# Editing a nanobody against an acyl carrier protein

The target was an acyl carrier protein from Rhodobacterales: MPNDLIHHALTSEIAARRPDIDAAALRDPAATLNDLGIDSLMVVDLIMEFAERYGADLETVLDGVEPPQSLADFTALLSTFQQKAA

The starting nanobody, numbered sequentially along its chain: QVQLQQSGGGLVQAGGSLRLSCAASGRTSSIIFTGWFRQAPGKEREFVGGILIIVGIITYADSVRGRFTISRDDAKATVYLQMNSLKPEDTAVYYCATMSRPGRLTSPEDYGIWGQGTQVTVSS

The predicted pose of the binder on its target:
């Protein structure tokens, strides 16, 4: 399903930037970004990366959005980048 | 088009504080990220921190985390850099800059519009 692919893409990018994070911790969609040690610089960097990857207009996809707190939240946000770009 | 007008800066003793302002005018709704950079003599521009405007996510470089604070006033389209506990190594020309499309946050070349620069000098 598209969310599974987006979750995998997100966690692959996290693992590339933070190879010290346990791969098992990244498989839990309920894991919070705070508990994983993922800081705001990385969150914004990933938002920018995926917006460019999917051709999303950030003004559109981020309107009314709250900062993601978990991997599931982040995956759900990024899935809107792909949908609204289409 | 967007224009950025900076204000603040000056000379301060170590341990002191300064507040920089970056006022945007023109088509300000197109701004997605406002970043602060600094450039010491003989060095490259260095990312200090910034704000993803629509969501309000604020981020800082490690060297200033806990000492510098970014805030904004949406009514004035202005972003602020509050600098506390200043050290001589903070001495630099400070620039604000904006992105209107996705880019690398710490790469000056990905920012399209720049403020004029403000000197901050911290004496020991």
């Amino acid at each position: 399903m598209p969310n599974d692919l987006i979750h995998h893409a997100l966690t692959s990018e996290i693992a590339a930037r933070r190879p010290d994070i346990d791969a098992a911790a990244l498989r839990d969609p309920a894991a919070t970004l705070n508990d994983l040690g993922i800081d705001s610089l990385m969150v914004v960097d990933l938002i920018m990366e995926f917006a460019e990857r999917y051709g999303a207009d950030l003004e559109t996809v981020l309107d009314g959005v709250e900062p993601p707190q978990s991997l599931a939240d982040f995956t759900a946000l990024l899935s809107t980048f792909q949908q609204k770009a289409a | 088009q967007v224009q950025l007008q900076q204000s603040g800066g000056g000379l301060v003793q170590a341990g002191g504080s300064l507040r920089l302002s970056c006022a945007a005018s023109g088509r300000t709704s197109s701004i997605i990220f406002t970043g602060w950079f600094r450039q010491a003599p003989g060095k490259e521009r260095e990312f200090v921190g910034g704000i993803l405007i629509i969501v309000g996510i604020i981020t800082y470089a490690d060297s200033v985390r806990g000492r510098f604070t970014i805030s904004r006033d949406d009514a004035k389209a202005t972003v602020y850099l509050q600098m506390n506990s200043l050290k001589p190594e903070d001495t630099a020309v400070y620039y604000c800059a904006t992105m209107s499309r996705p880019g690398r946050l710490t790469s000056p070349e990905d920012y399209g519009i720049w403020g004029q620069g403000t000197q901050v000098t911290v004496s020991s």

All structures and binding effects here are computed predictions, not experimental findings.

## Near the target's Ser40 and Glu59

The first variant changed the binder's Thr59 to Lys and Gly103 to Glu. Thr59, in CDR2, had nestled against the target's Ser40 and Leu41, hydrogen bonding to Ser40 and the Leu41 backbone, while Gly103, in CDR3, grazed the target's Met48. With both edits applied, predicted binding dropped sharply. No reliable bound arrangement emerged. Lysine may have been a poor substitute for threonine's short hydroxyl-bearing side chain, but either edit could have been responsible.

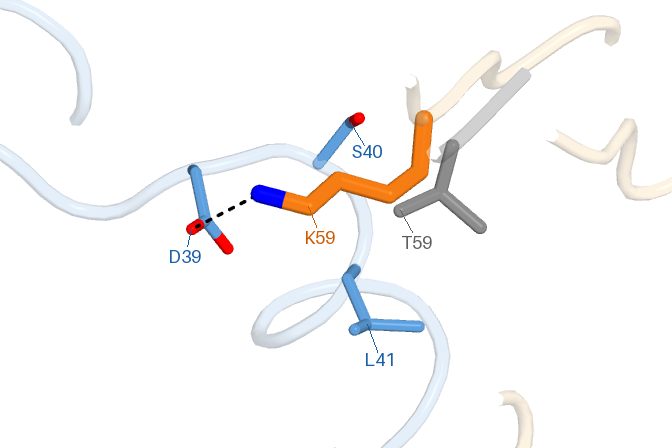
Thr59 to Lys near the target's Asp39, Ser40 and Leu41, with the old side chain gray, the new one orange and target residues blue. Each close-up shows one of several predicted models, with close polar atoms joined by dashes; the text follows the consensus of the predictions, so the two can differ.

Next, the binder's Ser30 went to Lys and Ile58 to Thr. Ser30, in CDR1, had brushed the target's Glu59, and Ile58 had hydrogen bonded through its backbone to the target's Ser40. The modelled association seemed to deteriorate. Thr58 kept that bond, but Lys30 found no lasting partner. The binder's Thr106 reached the target's Leu41, while its Pro102 lost the target's Ala51 and Leu58, which may explain the decline.

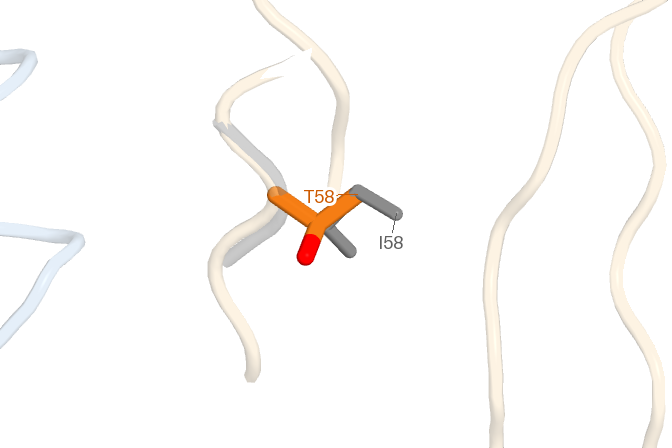
The binder's Ile58 to Thr edit.

Ser29 to Asn altered another CDR1 residue that only skimmed the target's Glu59. This variant was expected to bind on par with the current lead, still the starting design. Asn29 was just as peripheral, which probably left it little influence.

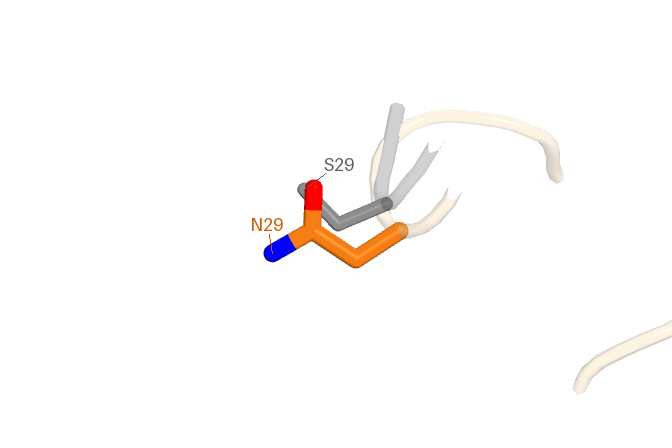
The binder's Ser29 to Asn edit.

## The hydrophobic face from Leu41 to Pro67

The binder's Ile57 then went to Leu and Leu105 to Pro. Ile57 had rested on the target's Val44 and Pro67, and Leu105 on its Leu41, Val44 and Met48. When both were changed, predicted binding went up, and this became the current lead. Leu57 added the target's Val43, while Pro105 traded Met48 for Asp45. The binder's Phe47 and Thr106 settled against the target's Leu41, although its Leu52 left Val44. Leucine's different branching may have fitted better, and proline may have stiffened CDR3, but their contributions could not be separated.

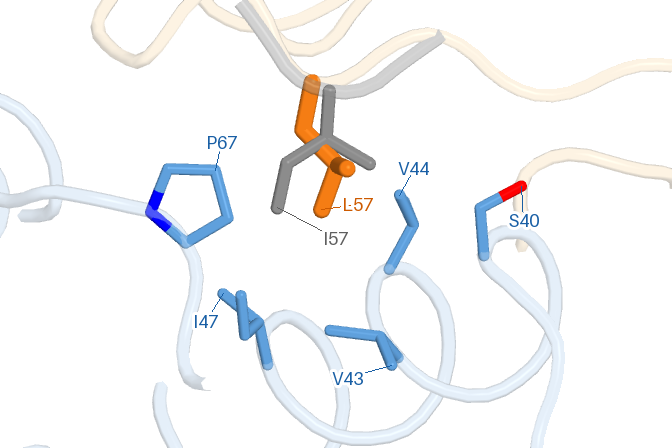
Ile57 to Leu among the target's Val43, Val44, Ile47 and Pro67.

Val55 to Ile enlarged a CDR2 side chain lying against the target's Leu62 and Val65. The computed association seemed to improve, and the edit joined the current lead. Ile55 kept those neighbors and also reached Pro67. Its extra carbon probably covered more of this nonpolar patch, where a target helix gives way to a loop.

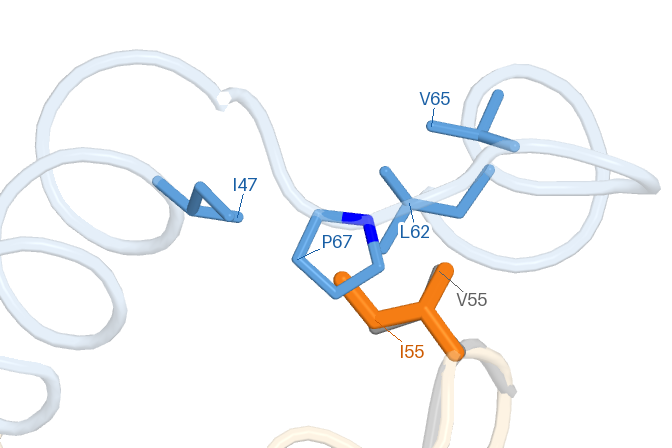
Val55 to Ile beside the target's Ile47, Leu62, Val65 and Pro67.

Another variant paired Phe33 to Tyr with Ile54 to Thr. The binder's Phe33 had sat on the target's Val44 and Met48, and Ile54 had spanned its Leu58, Glu59 and Leu62. Predicted binding was weaker than for the current lead. Tyr33 kept the same partners, but Thr54 retained only Leu62. The binder's Leu52 regained the target's Val44, while its Thr59 lost the bond to the Leu41 backbone. Threonine's shorter reach was a plausible cause, though tyrosine's added hydroxyl could also have mattered.

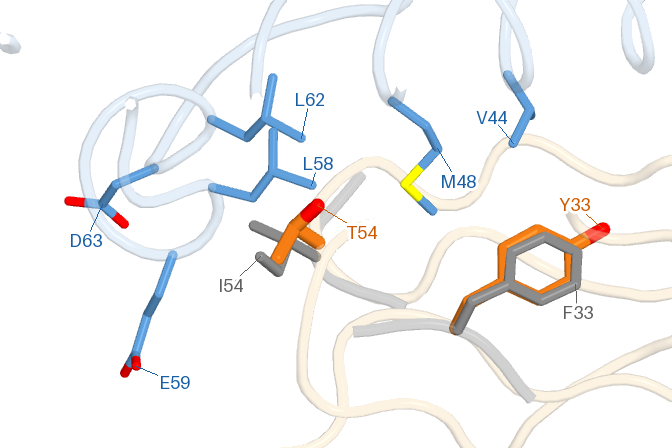
Ile54 to Thr and Phe33 to Tyr with the target's Val44, Met48, Leu58, Glu59 and Leu62.

Leu52 to Val came with Ile55 to Met. The binder's Leu52 had touched the target's Ile47 and Leu62, and Ile55 its Leu62, Val65 and Pro67. With these edits, computed binding stayed flat, and neither was kept. Val52 touched Val44 instead, while Met55 held the old contacts and extended to Ile47. The longer methionine may have covered what the smaller valine gave up.

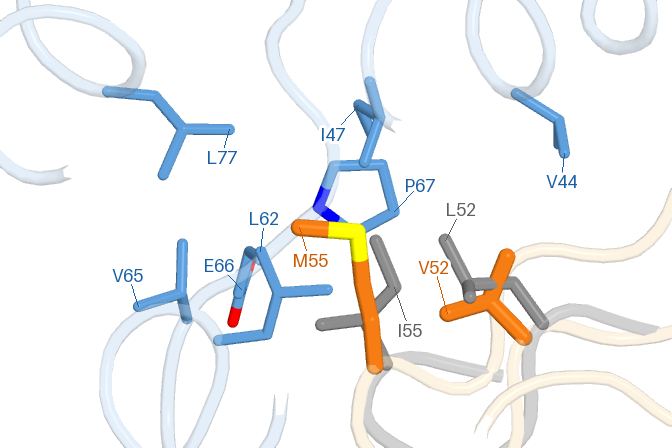
Ile55 to Met and Leu52 to Val near the target's Val44, Ile47, Leu62, Val65 and Pro67.

## The CDR2 contacts with Ser40 and Leu62

Thr59 to Gln was tested alone, replacing the binder residue that hydrogen bonded to the target's Ser40 and the Leu41 backbone. The predicted association deteriorated severely. Gln59 lay against Ser40, Leu41 and Val44 without forming either bond, and the binder's Arg104 lost its salt bridge to the target's Asp45. Being polar was apparently not enough: glutamine's amide probably sat too far from the backbone to stand in for threonine's hydroxyl.

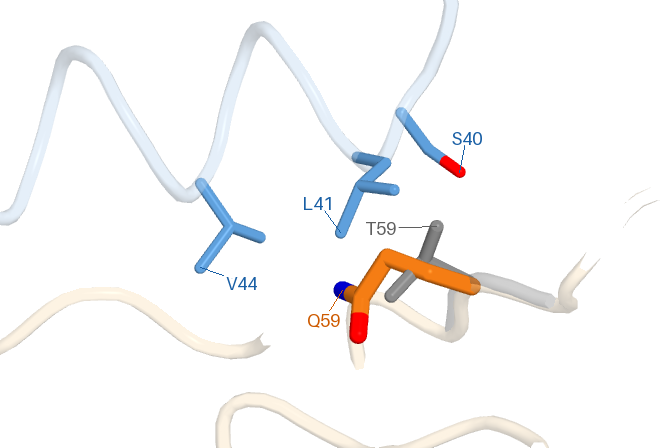
Thr59 to Gln against the target's Ser40, Leu41 and Val44.

The next variant combined Ile55 to Thr with Gly103 to Met. The binder's Ile55 had covered the target's Leu62, Val65 and Pro67, while Gly103 made glancing contact with Met48. It was expected to bind more weakly than the current lead. Thr55 kept only Leu62, and Met103 remained marginal. The binder's Leu52 also lost the target's Ile47 and Leu62, and its Leu57 lost Val43. A small polar residue probably covered this patch poorly, though replacing the flexible glycine may have contributed.

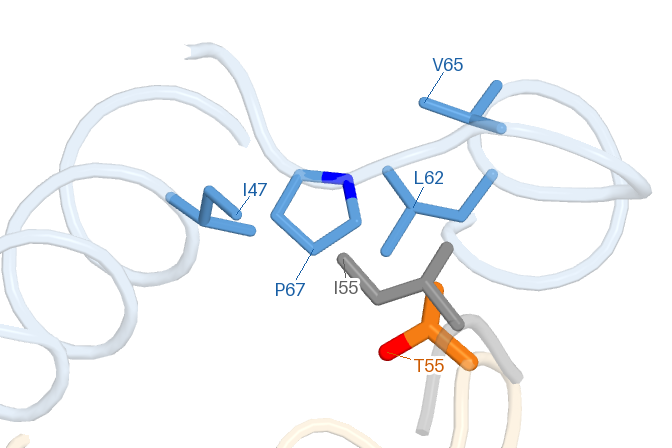
Ile55 to Thr near the target's Ile47, Leu62, Val65 and Pro67.

Ile55 to Arg put a positive charge on the binder where it met the target's Leu62, Val65 and Pro67. With this edit, modelled binding fell steeply. Arg55 held only Leu62, and the neighboring binder residues Leu52, Ile54 and Leu57 all lost hydrophobic contacts. A salt bridge appeared between the binder's Arg65 and the target's Asp39, but did not compensate. The nonpolar patch likely offered nothing to offset the cost of drawing arginine away from water.

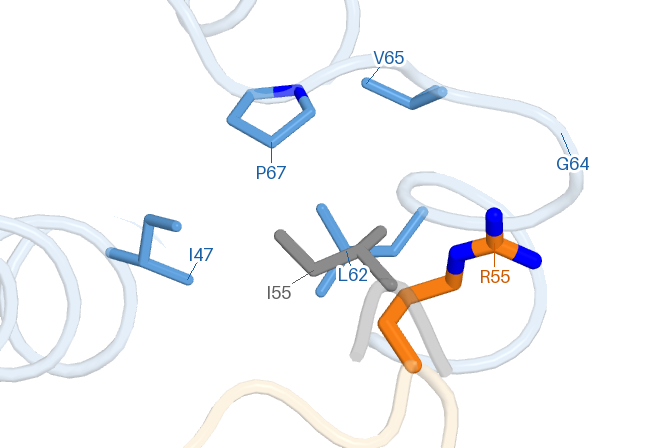
Ile55 to Arg near the target's Ile47, Leu62, Val65 and Pro67.

Ile55 to Leu was paired with Gly56 to Arg. The binder's Ile55 had the same Leu62, Val65 and Pro67 partners on the target, and Gly56 had no consistent contact. The predicted association seemed to improve, making this the current lead. Leu55 touched Leu62 and Val65, while Arg56 had no stable partner. The binder's Arg65 bridged to the target's Asp39, with the binder's like-charged Asp62 close by, but that arrangement had also appeared with Thr55 and Arg55. The contacts did not explain the gain. Leucine preserved the hydrophobic character, and arginine might have attracted this acidic target from a distance.

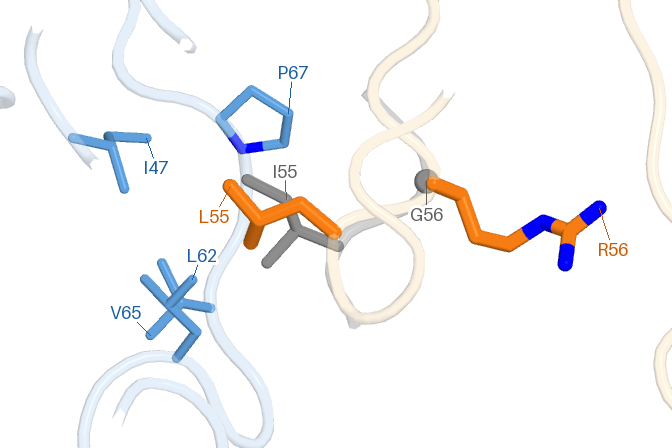
Ile55 to Leu and Gly56 to Arg near the target's Ile47, Leu62, Val65 and Pro67.

## The target's acidic residues

Arg104 to Lys changed the CDR3 residue that formed a salt bridge with the target's Asp45. This variant was predicted to match the current lead and was not kept. Lys104 made the same bridge, suggesting that either long, positive side chain could serve.

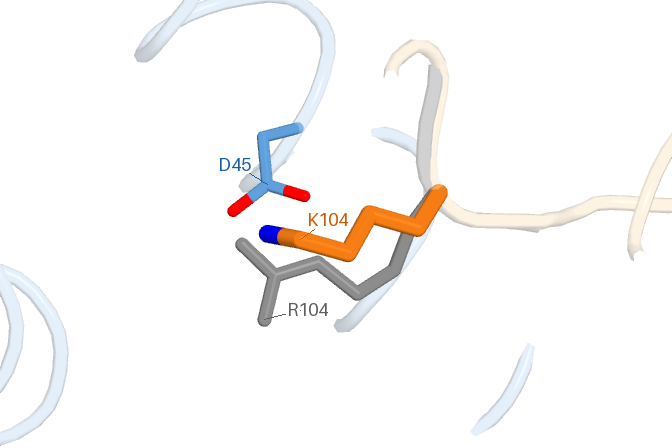
Arg104 to Lys facing the target's Asp45.

Ile54 to Lys replaced a binder side chain resting on the target's Glu59 and Leu62. With the edit applied, predicted binding stayed level, so Ile54 remained. Lys54 kept both contacts and formed a salt bridge with the target's Asp63, while the binder's Arg65 lost its bridge to Asp39. Lysine's long carbon chain could apparently do the packing that threonine had not, and the exchanged bridges may have cancelled out.

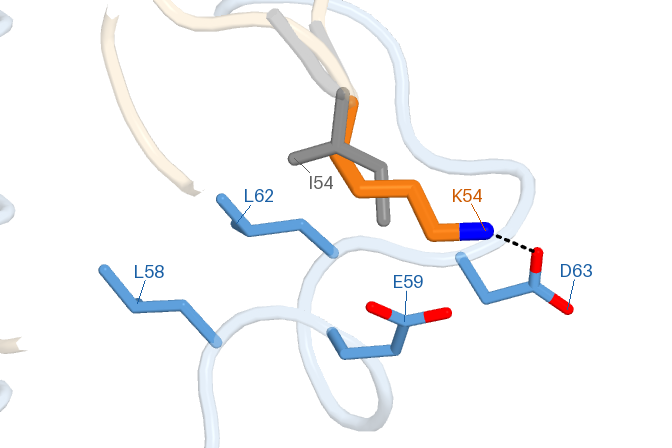
Ile54 to Lys beside the target's Leu58, Glu59, Leu62 and Asp63.

## The helix from Ser40 to Glu52

Thr59 to Phe put an aromatic ring in place of the binder's hydrogen-bonding partner for the target's Ser40 and Leu41. The computed association deteriorated drastically. Phe59 leaned on Ser40, Leu41 and Val44, but its ring could make neither bond. Its bulk may also have displaced neighbors, since the binder's Phe47, Leu52 and Leu57 lost the target's Leu41, Ile47 and Val43, respectively.

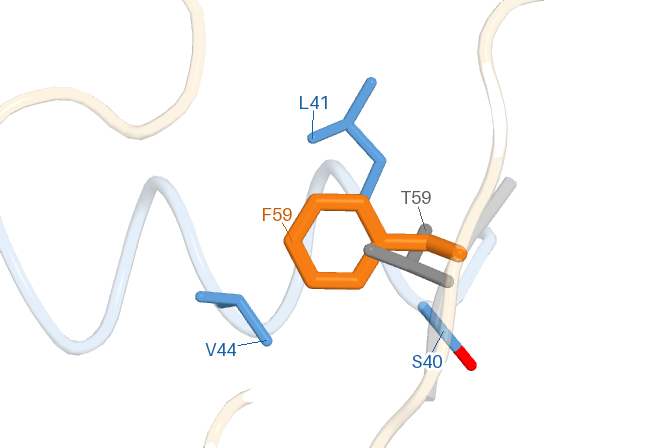
Thr59 to Phe against the target's Ser40, Leu41 and Val44.

Leu57 to Asp came with Thr59 to Pro. The binder's Leu57 had covered the target's Val43, Val44 and Pro67, near Thr59's bonds to Ser40 and Leu41. This variant was expected to bind far more weakly than the current lead. Asp57 hydrogen bonded to Ser40 but kept only Val44 of its former partners. Pro59 made no hydrogen bonds, and the binder's Ile58 lost its backbone bond to Ser40. Both a charge on a nonpolar surface and the missing hydroxyl could have hurt.

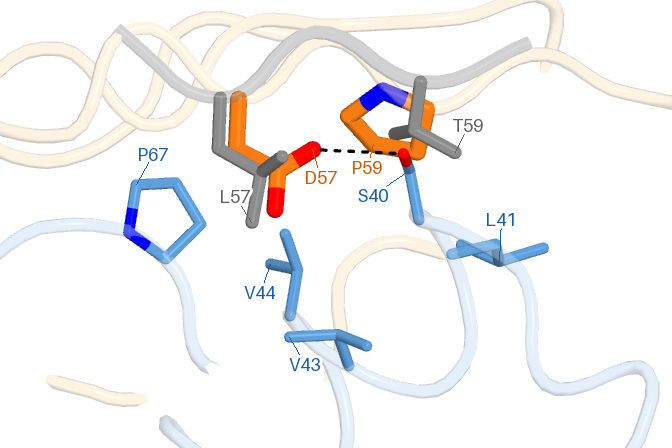
Leu57 to Asp and Thr59 to Pro with the target's Ser40, Leu41, Val43, Val44 and Pro67.

In CDR3, Gly103 went to Tyr and Arg104 to Leu. Gly103 had lightly touched the target's Met48, and Arg104 had paired with its Asp45. Once both were changed, predicted binding went down heavily. Tyr103 merely brushed Met48 and Glu52, and Leu104 could form no salt bridge. The binder's Pro105 shifted from the target's Leu41 and Asp45 to Met48. Losing the charge pair was a likely cause, though tyrosine may also have distorted the loop.

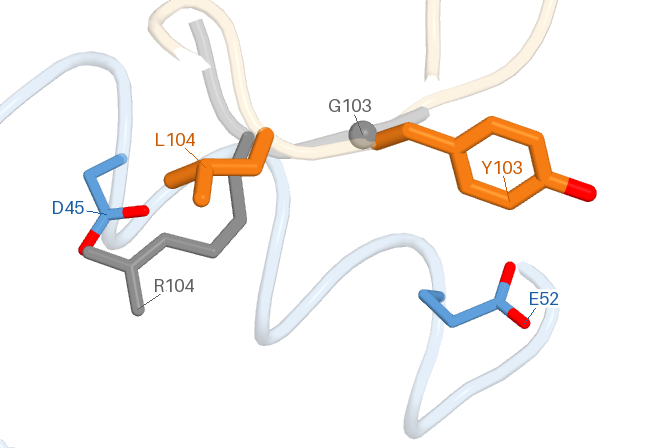
Gly103 to Tyr and Arg104 to Leu near the target's Asp45 and Glu52.

Ser29 to Arg was combined with Ile58 to Phe. The binder's Ser29 had grazed the target's Glu59, and Ile58's backbone had bonded to its Ser40. The modelled association seemed to hold, and the current lead stayed. Arg29 remained peripheral, Phe58 preserved the bond, and the binder's Leu57 picked up Ser40. Neither new side chain engaged the target closely, which probably explains the tolerance.

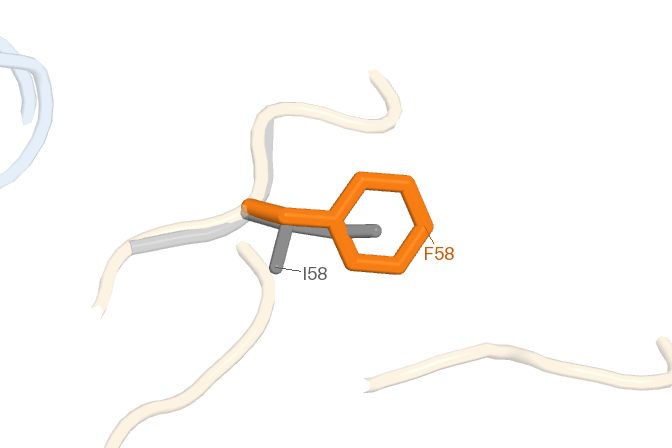
The binder's Ile58 to Phe edit.

## What this target wants

The best design carried Val55 to Leu, Gly56 to Arg, Ile57 to Leu and Leu105 to Pro. It had a confidently modelled interface and was predicted to bind far better than the starting design.

Its sequence: QVQLQQSGGGLVQAGGSLRLSCAASGRTSSIIFTGWFRQAPGKEREFVGGILIILRLITYADSVRGRFTISRDDAKATVYLQMNSLKPEDTAVYYCATMSRPGRPTSPEDYGIWGQGTQVTVSS

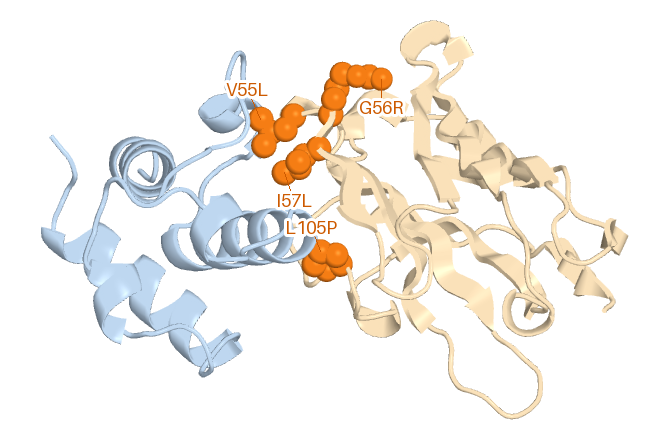
The final complex, with the target pale blue, the binder pale orange and side chains that differ from the start as orange spheres.

The predictions favored threonine at binder position 59, hydrogen bonded to the target's Ser40 and the Leu41 backbone, alongside a backbone bond from binder position 58 to Ser40. They also favored broad nonpolar coverage. Binder position 55 suited leucine or isoleucine against the target's Leu62 and Val65, and Leu57 covered the target's Val43, Val44 and Pro67. The binder's Ile32, Phe33, Phe47, Leu52, Pro102 and Pro105 covered the target helix from Leu41 to Ala51, though none was tested alone.

Positive charge fitted where the target offered an acid: arginine or lysine at binder position 104 for Asp45, and optionally lysine in place of Ile54 for Asp63. Binder position 29 was permissive.

The clearest things to avoid, by these predictions, were replacing the binder's Thr59 and putting arginine at position 55. Paired edits also argued, less conclusively, against threonine at binder positions 54 or 55, aspartate at 57, removing the charge at 104 and replacing Gly103.